The target is phosphopantetheine adenylyltransferase from Vibrio vulnificus.

Target sequence: MSKKALSRVVYPGTFDPITNGHLDLIERAAKMFDEVIIAVAASPSKNTMFTLEERVDFARQVTRHLDNVTAQGFSGLMVDFARAVDANVLIRGLRTTVDFEYEFGLTNMYRRLLPGLESVFLTPSEEHAFISSTIVREVAIHGGDVTQFVPTVVAEALHQKKKV

Starting binder: PLLRLIISMEDDRGRPHALPAELYRDPRSGEVRAFPDERGLPPDFLPRALAFLREPVENWNRRDR

This is the structural model for those sequences.
Amino acid sequence: MSKKALSRVVYPGTFDPITNGHLDLIERAAKMFDEVIIAVAASPSKNTMFTLEERVDFARQVTRHLDNVTAQGFSGLMVDFARAVDANVLIRGLRTTVDFEYEFGLTNMYRRLLPGLESVFLTPSEEHAFISSTIVREVAIHGGDVTQFVPTVVAEALHQKKKV
Amino acid sequence: PLLRLIISMEDDRGRPHALPAELYRDPRSGEVRAFPDERGLPPDFLPRALAFLREPVENWNRRDR
Repeated sequence: MSKKALSRVVYPGTFDPITNGHLDLIERAAKMFDEVIIAVAASPSKNTMFTLEERVDFARQVTRHLDNVTAQGFSGLMVDFARAVDANVLIRGLRTTVDFEYEFGLTNMYRRLLPGLESVFLTPSEEHAFISSTIVREVAIHGGDVTQFVPTVVAEALHQKKKV
Repeated sequence: PLLRLIISMEDDRGRPHALPAELYRDPRSGEVRAFPDERGLPPDFLPRALAFLREPVENWNRRDR
């Protein structure tokens, strides 16, 4: 049976943590594609604030209302993950036009590693355009209120990290 | 716009191109419509990119109903 009748997309990232900007894009992707897999990278740099399991769990919790969205951790090359789950589209978020030239260069490399993988870049709404996990972590570390930038479960988890 | 997106695909010669598009909700029909920027894109890329864009937009409208 041909899998090409289903549009299955991968949205890869570290998601440390997942933000309202990520969720905004995921919700729109869920309207456009048959399946959306949030691919949470292990990111073995060991500088992540949250463990892989925590980041996957956040993604699952905040997307429970979307019946065609799942979340899964992975290590190694993103293109190998995309092949393993039989995805044919890669979604990337863009925050600025400067990011596009870099990301477009990466898609050329991905295409050489996995021919036929198509990339779609999504830009958050202007309301969410400046939300990044890096800024969220920085604000939280300094005791700032992040509730407008992240889902509630994430805000609570960030608050608990500050106590450590 | 509801969404700004860029489709990145290769032409028949393996050269990468990008199709930017903006999605809006049509105030008359209530449907989501795509407004692609087709300028400067080659004929061996543009039809495939436009076809690729159509299905997601149709899915959005179907799921909205």

Every structure and change in binding described here is a computer prediction, not a measurement.

Following L2M+L23Q, the binder is predicted to bind far more weakly. In the parent sequence, Leu2 makes a backbone hydrogen bond to the target's Arg28, and Leu23 just grazes the target's Met32. The mutant cannot be placed reliably, and those light contacts don't explain so large a drop.

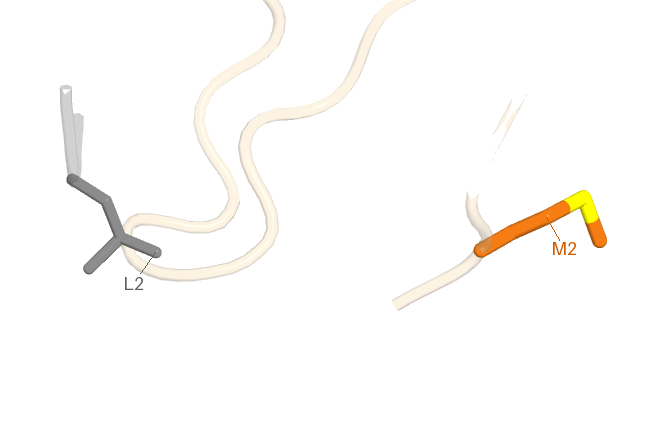
L2M overlaid on the parent's pose, with the old side chain gray and the new one orange; target residues, blue in close-ups, are too distant to appear here. Dashes in these pictures mark polar contacts in a single prediction; the text counts only contacts that most of the models share.

In silico, M9E+W60Y should lower affinity sharply. Binder position 9 lies against the target's Glu118, so a glutamate there brings like charges together. On the binder's helix, Tyr60 still meets the target's Lys31 and Met32 but loses the larger tryptophan's contact with Arg28. Both swaps could contribute.

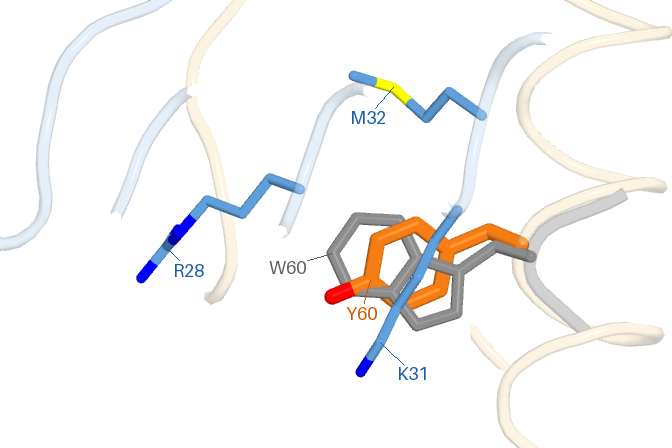
W60Y with the target's Arg28, Lys31 and Met32.

The E10D+N59Y mutant loses predicted affinity. Asp10 gains a salt bridge to the target's Arg111, while Tyr59 spreads across the target from Lys31 to Asp34, giving up asparagine's hydrogen bond to the Met32 backbone. The binder's Arg63 also trades its target backbone bonds for a salt bridge to Asp67. The lost hydrogen bonds may outweigh the gains.

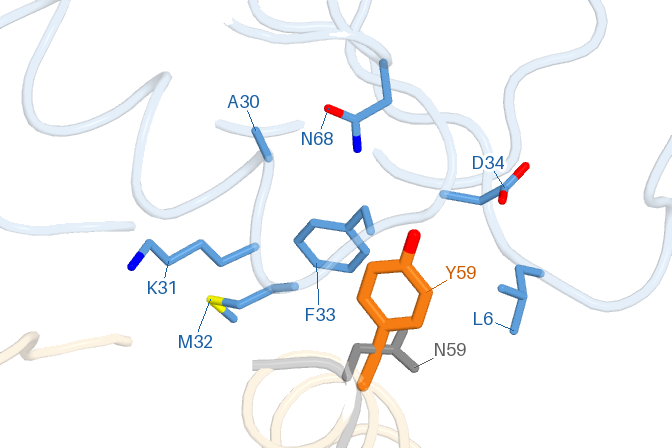
N59Y near the target's Lys31, Met32, Phe33 and Asp34.

The model says R4Y+F52Q weakens the interface. Tyr4 keeps the backbone pairing with the target's Thr123 and adds contact there. Phe52, however, sat against the target's Val89, Glu118 and Val120, and glutamine only brushes Glu118. Uncovering the greasy valines is the likelier cost.

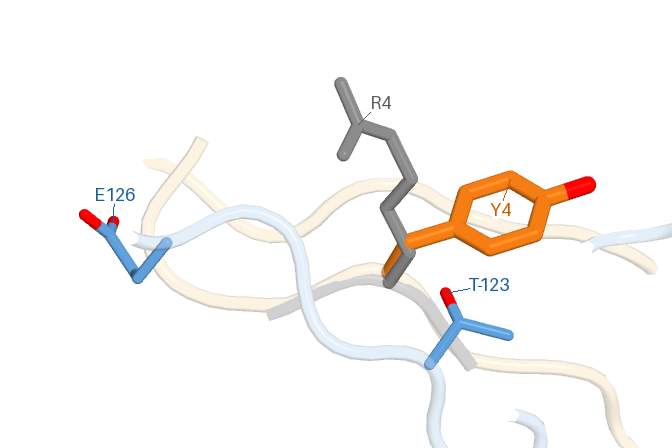
R4Y beside the target's Thr123 and Glu126.

With N59R+W60Y, binding is expected to be weaker. Arg59 preserves the hydrogen bond to the target's Met32 and adds a salt bridge to its Asp34, but Tyr60 again misses the target's Arg28. This hints that tryptophan's reach matters, although W60Y is never tested alone.

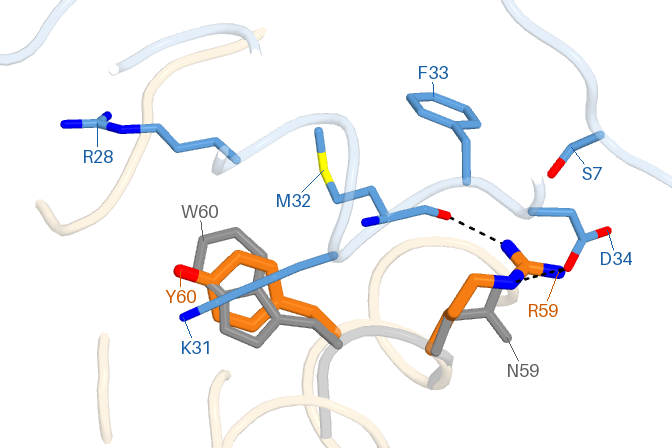
N59R+W60Y among the target's Arg28, Lys31, Met32, Phe33 and Asp34.

Computationally, L3K+P16V should cut affinity steeply. Leu3 nestled among the target's Arg28, Met32 and Leu122. Lysine, a poor chemical match for an arginine and its oily neighbours, only skims Arg28, and the binder's Leu5 slips off Leu122 too. Val16 keeps proline's contacts with the target's Phe104 and Asn108 and adds Arg111, so suspicion falls more on the lysine.

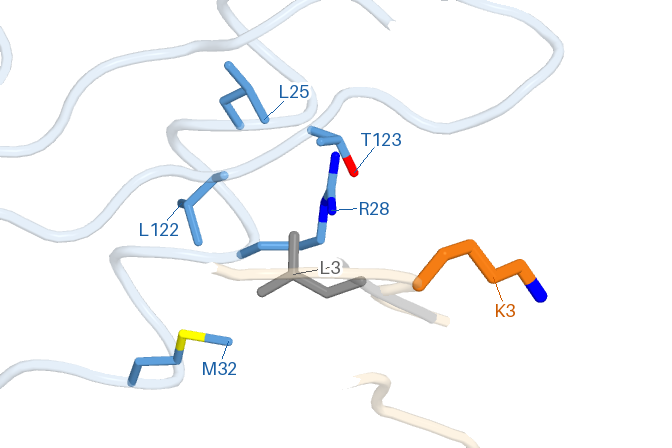
L3K near the target's Arg28, Met32 and Leu122.

The E10Q+D64I mutant roughly keeps its predicted affinity. Gln10 stays against the target's Arg111 and hydrogen bonds to Asn108, while Ile64 abandons aspartate's salt bridge to the target's Lys31. That bridge may be dispensable, or the changes may cancel. The parent sequence stays as it is.

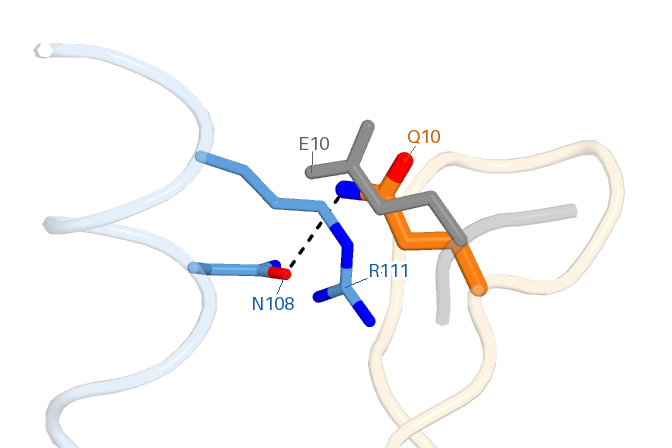
E10Q with the target's Asn108 and Arg111.

According to the model, L3Y+L5A greatly weakens the interface. Tyr3 touches the target's Arg28 but loses Met32 and Leu122, and Ala5 is too short to cover Leu122 as leucine did. Together they probably leave this hydrophobic patch poorly covered.

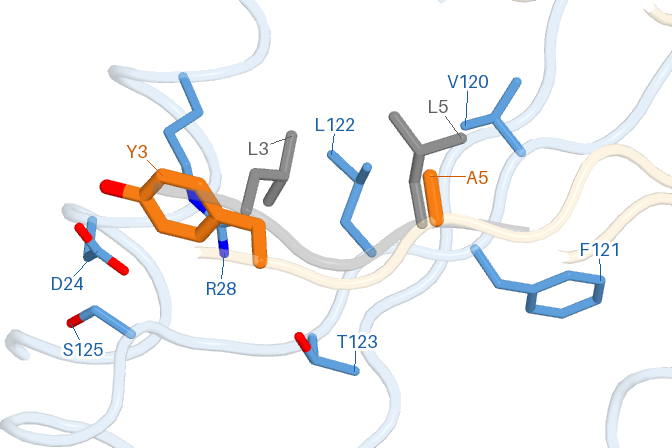
L3Y+L5A near the target's Arg28, Val120, Phe121 and Leu122.

After L3Y+M9P, predicted binding is much weaker. The model finds no dependable arrangement to replace the contacts of Leu3, or of Met9 with the target's Glu118. Proline lacks a backbone NH and suits strands poorly, so it may distort the binder's first strand, though Tyr3 is also suspect.

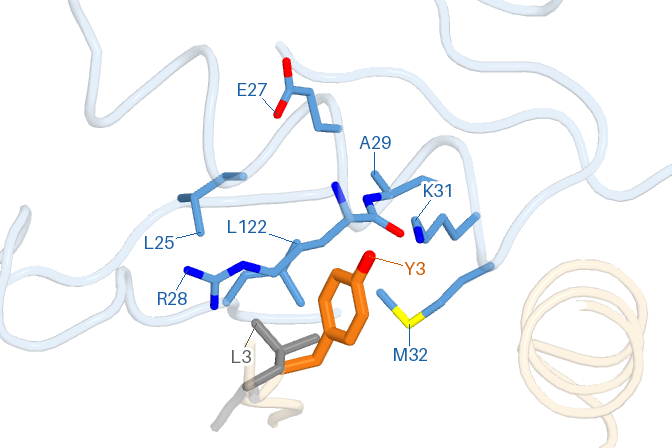
L3Y overlaid on the parent's pose, near the target's Arg28, Met32 and Leu122.

In silico, L3A+S8A should raise affinity. Ala8 gives up serine's side-chain hydrogen bonds to the target's Thr107 and Arg111, but keeps the backbone bonds to Arg111 and Ser119 and fits against Phe104 and Ser119. Ala3 sheds most of leucine's contacts, so that packing is evidently not essential. A small nonpolar residue beside the target's Phe104 may help, but the swaps can't be separated. This mutant becomes the parent sequence.

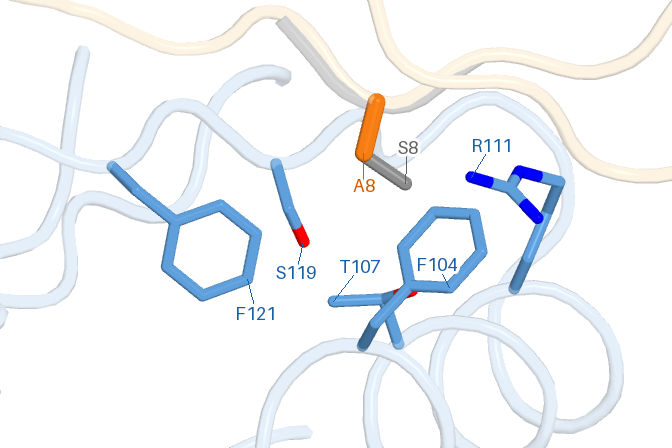
S8A among the target's Phe104, Thr107, Arg111, Ser119 and Phe121.

The P1R+I6T mutant is computed to lose affinity. Pro1 hardly met the target, and Arg1 finds no lasting partner. Thr6 retains isoleucine's backbone pairing and its contacts with the target's Phe100 and Phe121, but a hydroxyl probably suits those aromatic rings less than pure hydrocarbon does.

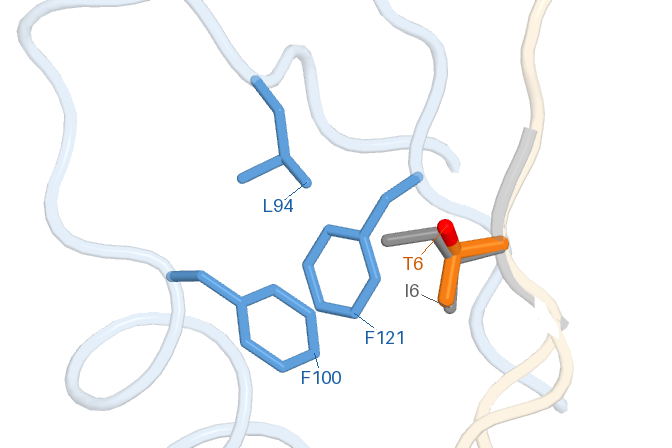
I6T with the target's Leu94, Phe100 and Phe121.

The model says L23F+E55A strengthens the interface. Phe23 rests on the target's Met32, which leucine only grazed, and the binder's Leu5 gains contact with Met32 and Leu122. Ala55 drops glutamate's contacts with the target's Lys4 and Ser7, but removes a negative charge near its Asp34. Better packing, less repulsion or both could be responsible. Both swaps join the parent sequence.

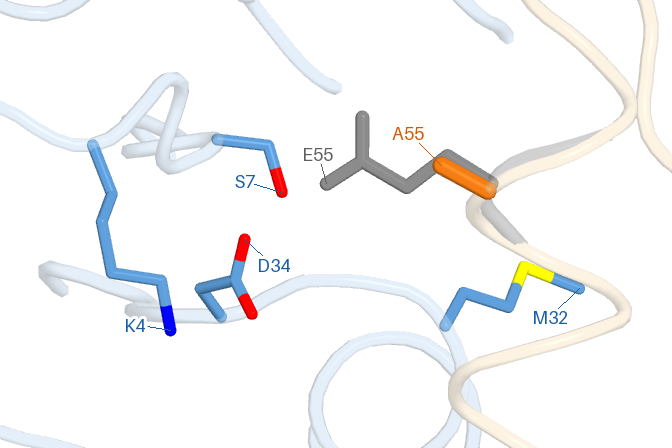
E55A near the target's Lys4, Ser7, Met32 and Asp34.

Following F23R+R63Y, the binder is predicted to bind far more weakly, and its position becomes uncertain. Arginine puts a charge where Phe23 covered the target's Met32. Tyrosine replaces Arg63, which hydrogen bonded to the target's Ala30 backbone and lay against Lys31 and Asn68. Either change could unsettle this end of the interface.

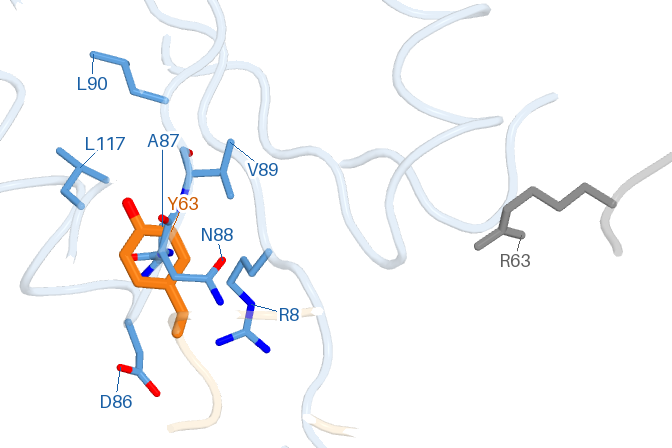
R63Y overlaid on the parent's pose, near the target's Arg8, Asp86, Asn88 and Val89.

By calculation, A8L+R63N should lower affinity drastically. Leu8 keeps its backbone bonds but touches the target's Phe121 instead of Ser119. Asn63 still hydrogen bonds to the target backbone, without arginine's packing against Lys31 and Asn68. Crowding at position 8 and the shorter reach at 63 are both plausible causes.

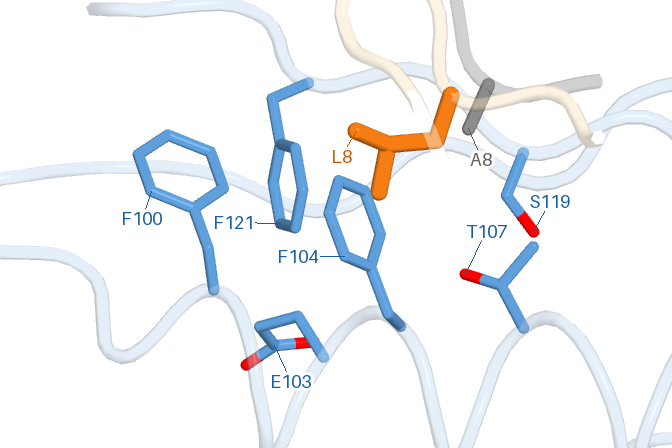
A8L among the target's Phe100, Phe104, Thr107, Ser119 and Phe121.

The I7A+F52R mutant suffers a large predicted loss of affinity, with no trustworthy complex. Ile7 had only slight contact with the target, whereas Phe52 covered the target's Phe33, Val89 and Val120. As with glutamine, a polar side chain seems ill suited to that patch, though losing Ile7 might also loosen the binder's fold.

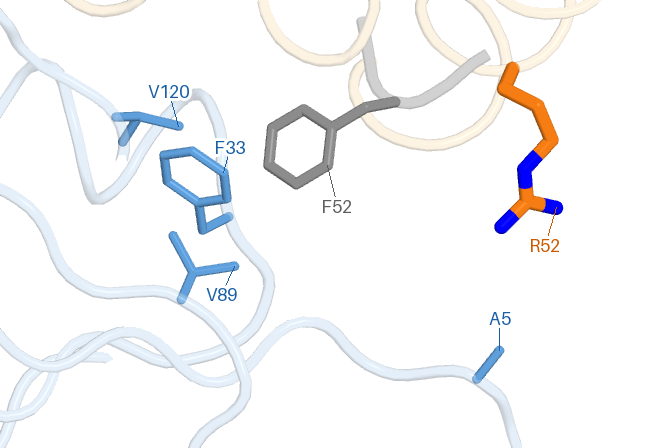
F52R overlaid on the parent's pose, with the target's Phe33, Val89 and Val120.

In the model, R4K+H17L weakens the interface. Lys4 keeps the backbone pairing with the target's Thr123, and Leu17, like histidine, just brushes its Phe104. These contacts explain little. The visible losses are elsewhere, including the salt bridge from the binder's Glu10 to the target's Arg112.

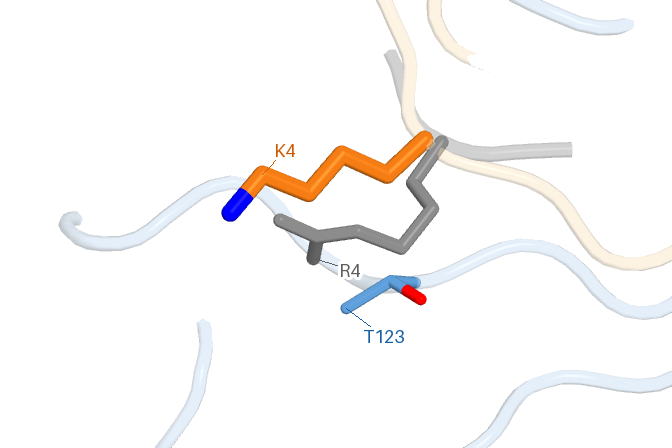
R4K beside the target's Thr123.

With A3L+R4H, binding is expected to be much weaker. The restored Leu3 reaches the target's Met32, but His4 loses the backbone pairing with Thr123, and the binder's Leu5 comes away from Met32 and Leu122. This end of the strand appears to peel off the target, though neither swap can be singled out.

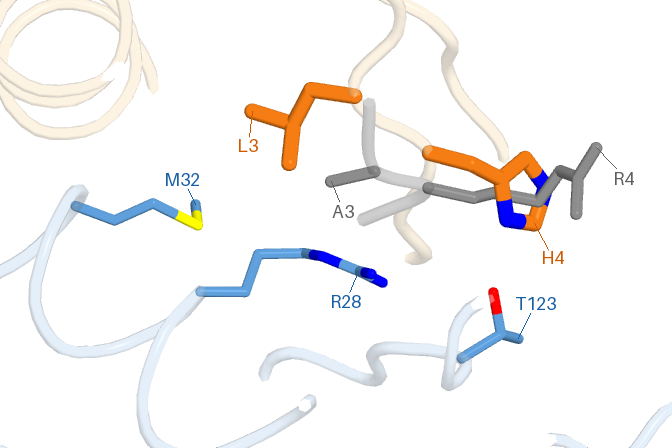
A3L+R4H with the target's Arg28, Met32 and Thr123.

In silico, E10M+R62Y should reduce affinity heavily, and no convincing complex emerges. In the current parent sequence, Glu10 forms salt bridges to the target's Arg111 and Arg112, which methionine cannot do. Arg62 only skimmed the target's Asp34. Lost charge pairing may contribute, but neutral Gln10 was tolerated in an earlier background, so polarity may matter as much as charge.

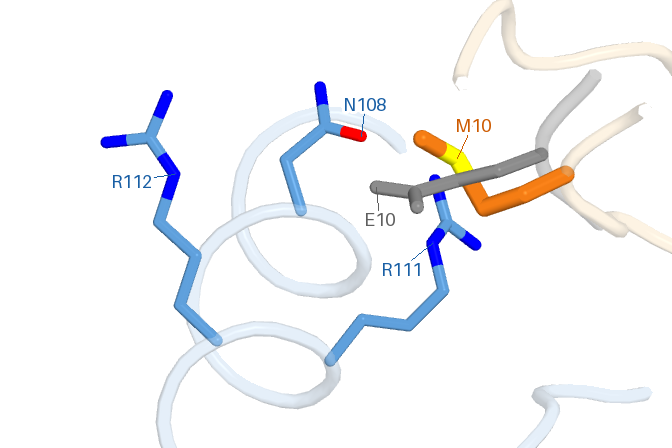
E10M near the target's Asn108, Arg111 and Arg112.

The A8H+M9H mutant loses a great deal of predicted affinity and cannot be positioned with any certainty. Polar rings replace Ala8, tucked against the target's Phe104 and Ser119, and Met9, which lay along its Glu118. As with leucine, bulk at position 8 may obstruct the strand pairing, though His9 could share the blame.

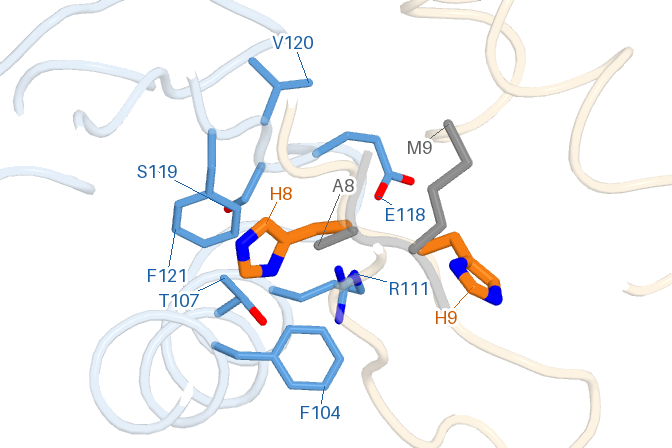
A8H+M9H overlaid on the parent's pose, near the target's Phe104, Arg111, Glu118 and Ser119.

The best design overall carries L3A+S8A+L23F+E55A. It has a confidently modelled interface and is predicted to bind more strongly than the starting binder.

Final binder: PLARLIIAMEDDRGRPHALPAEFYRDPRSGEVRAFPDERGLPPDFLPRALAFLRAPVENWNRRDR

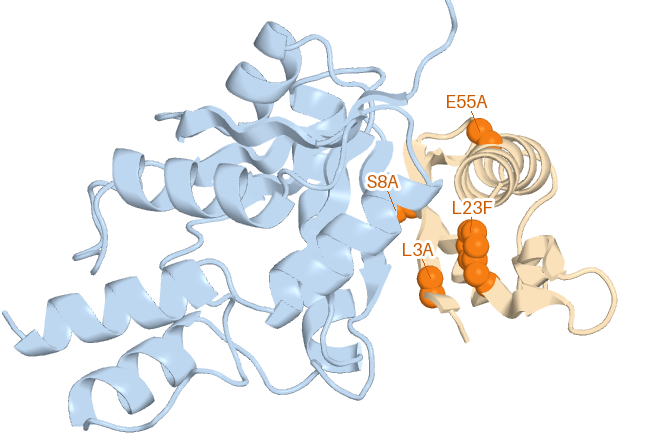
The final complex, with the target pale blue, the binder pale orange and the side chains changed from the start as orange spheres.

Since every mutant pairs two swaps, preferences at single positions remain inferences. The predictions favor a binder strand that pairs with the target's own, with backbone bonds from binder positions 4, 6 and 8 to the target's Thr123, Phe121 and Ser119. Along it, they favor arginine at 4, a hydrophobic Ile6 against the target's Phe100 and Phe121, small alanines at 3 and 8, and Met9 beside the target's Glu118. Position 10 suits a polar residue such as glutamate, facing the target's Arg111 and Arg112.

They also favor hydrophobic cover for the target's Met32, Phe33, Val89, Val120 and Leu122, supplied by the binder's Leu5, Phe23, Phe52 and Pro56. On the binder's helix, Asn59, Trp60 and Arg63 hold the target's stretch from Arg28 to Met32 through packing and hydrogen bonds to its backbone.

The predictions argue against bulk at binder position 8, lysine or tyrosine at 3, proline in the pairing strand, polar side chains at 6, 23 or 52, and acids at 9 or 55, close to the target's Glu118 and Asp34.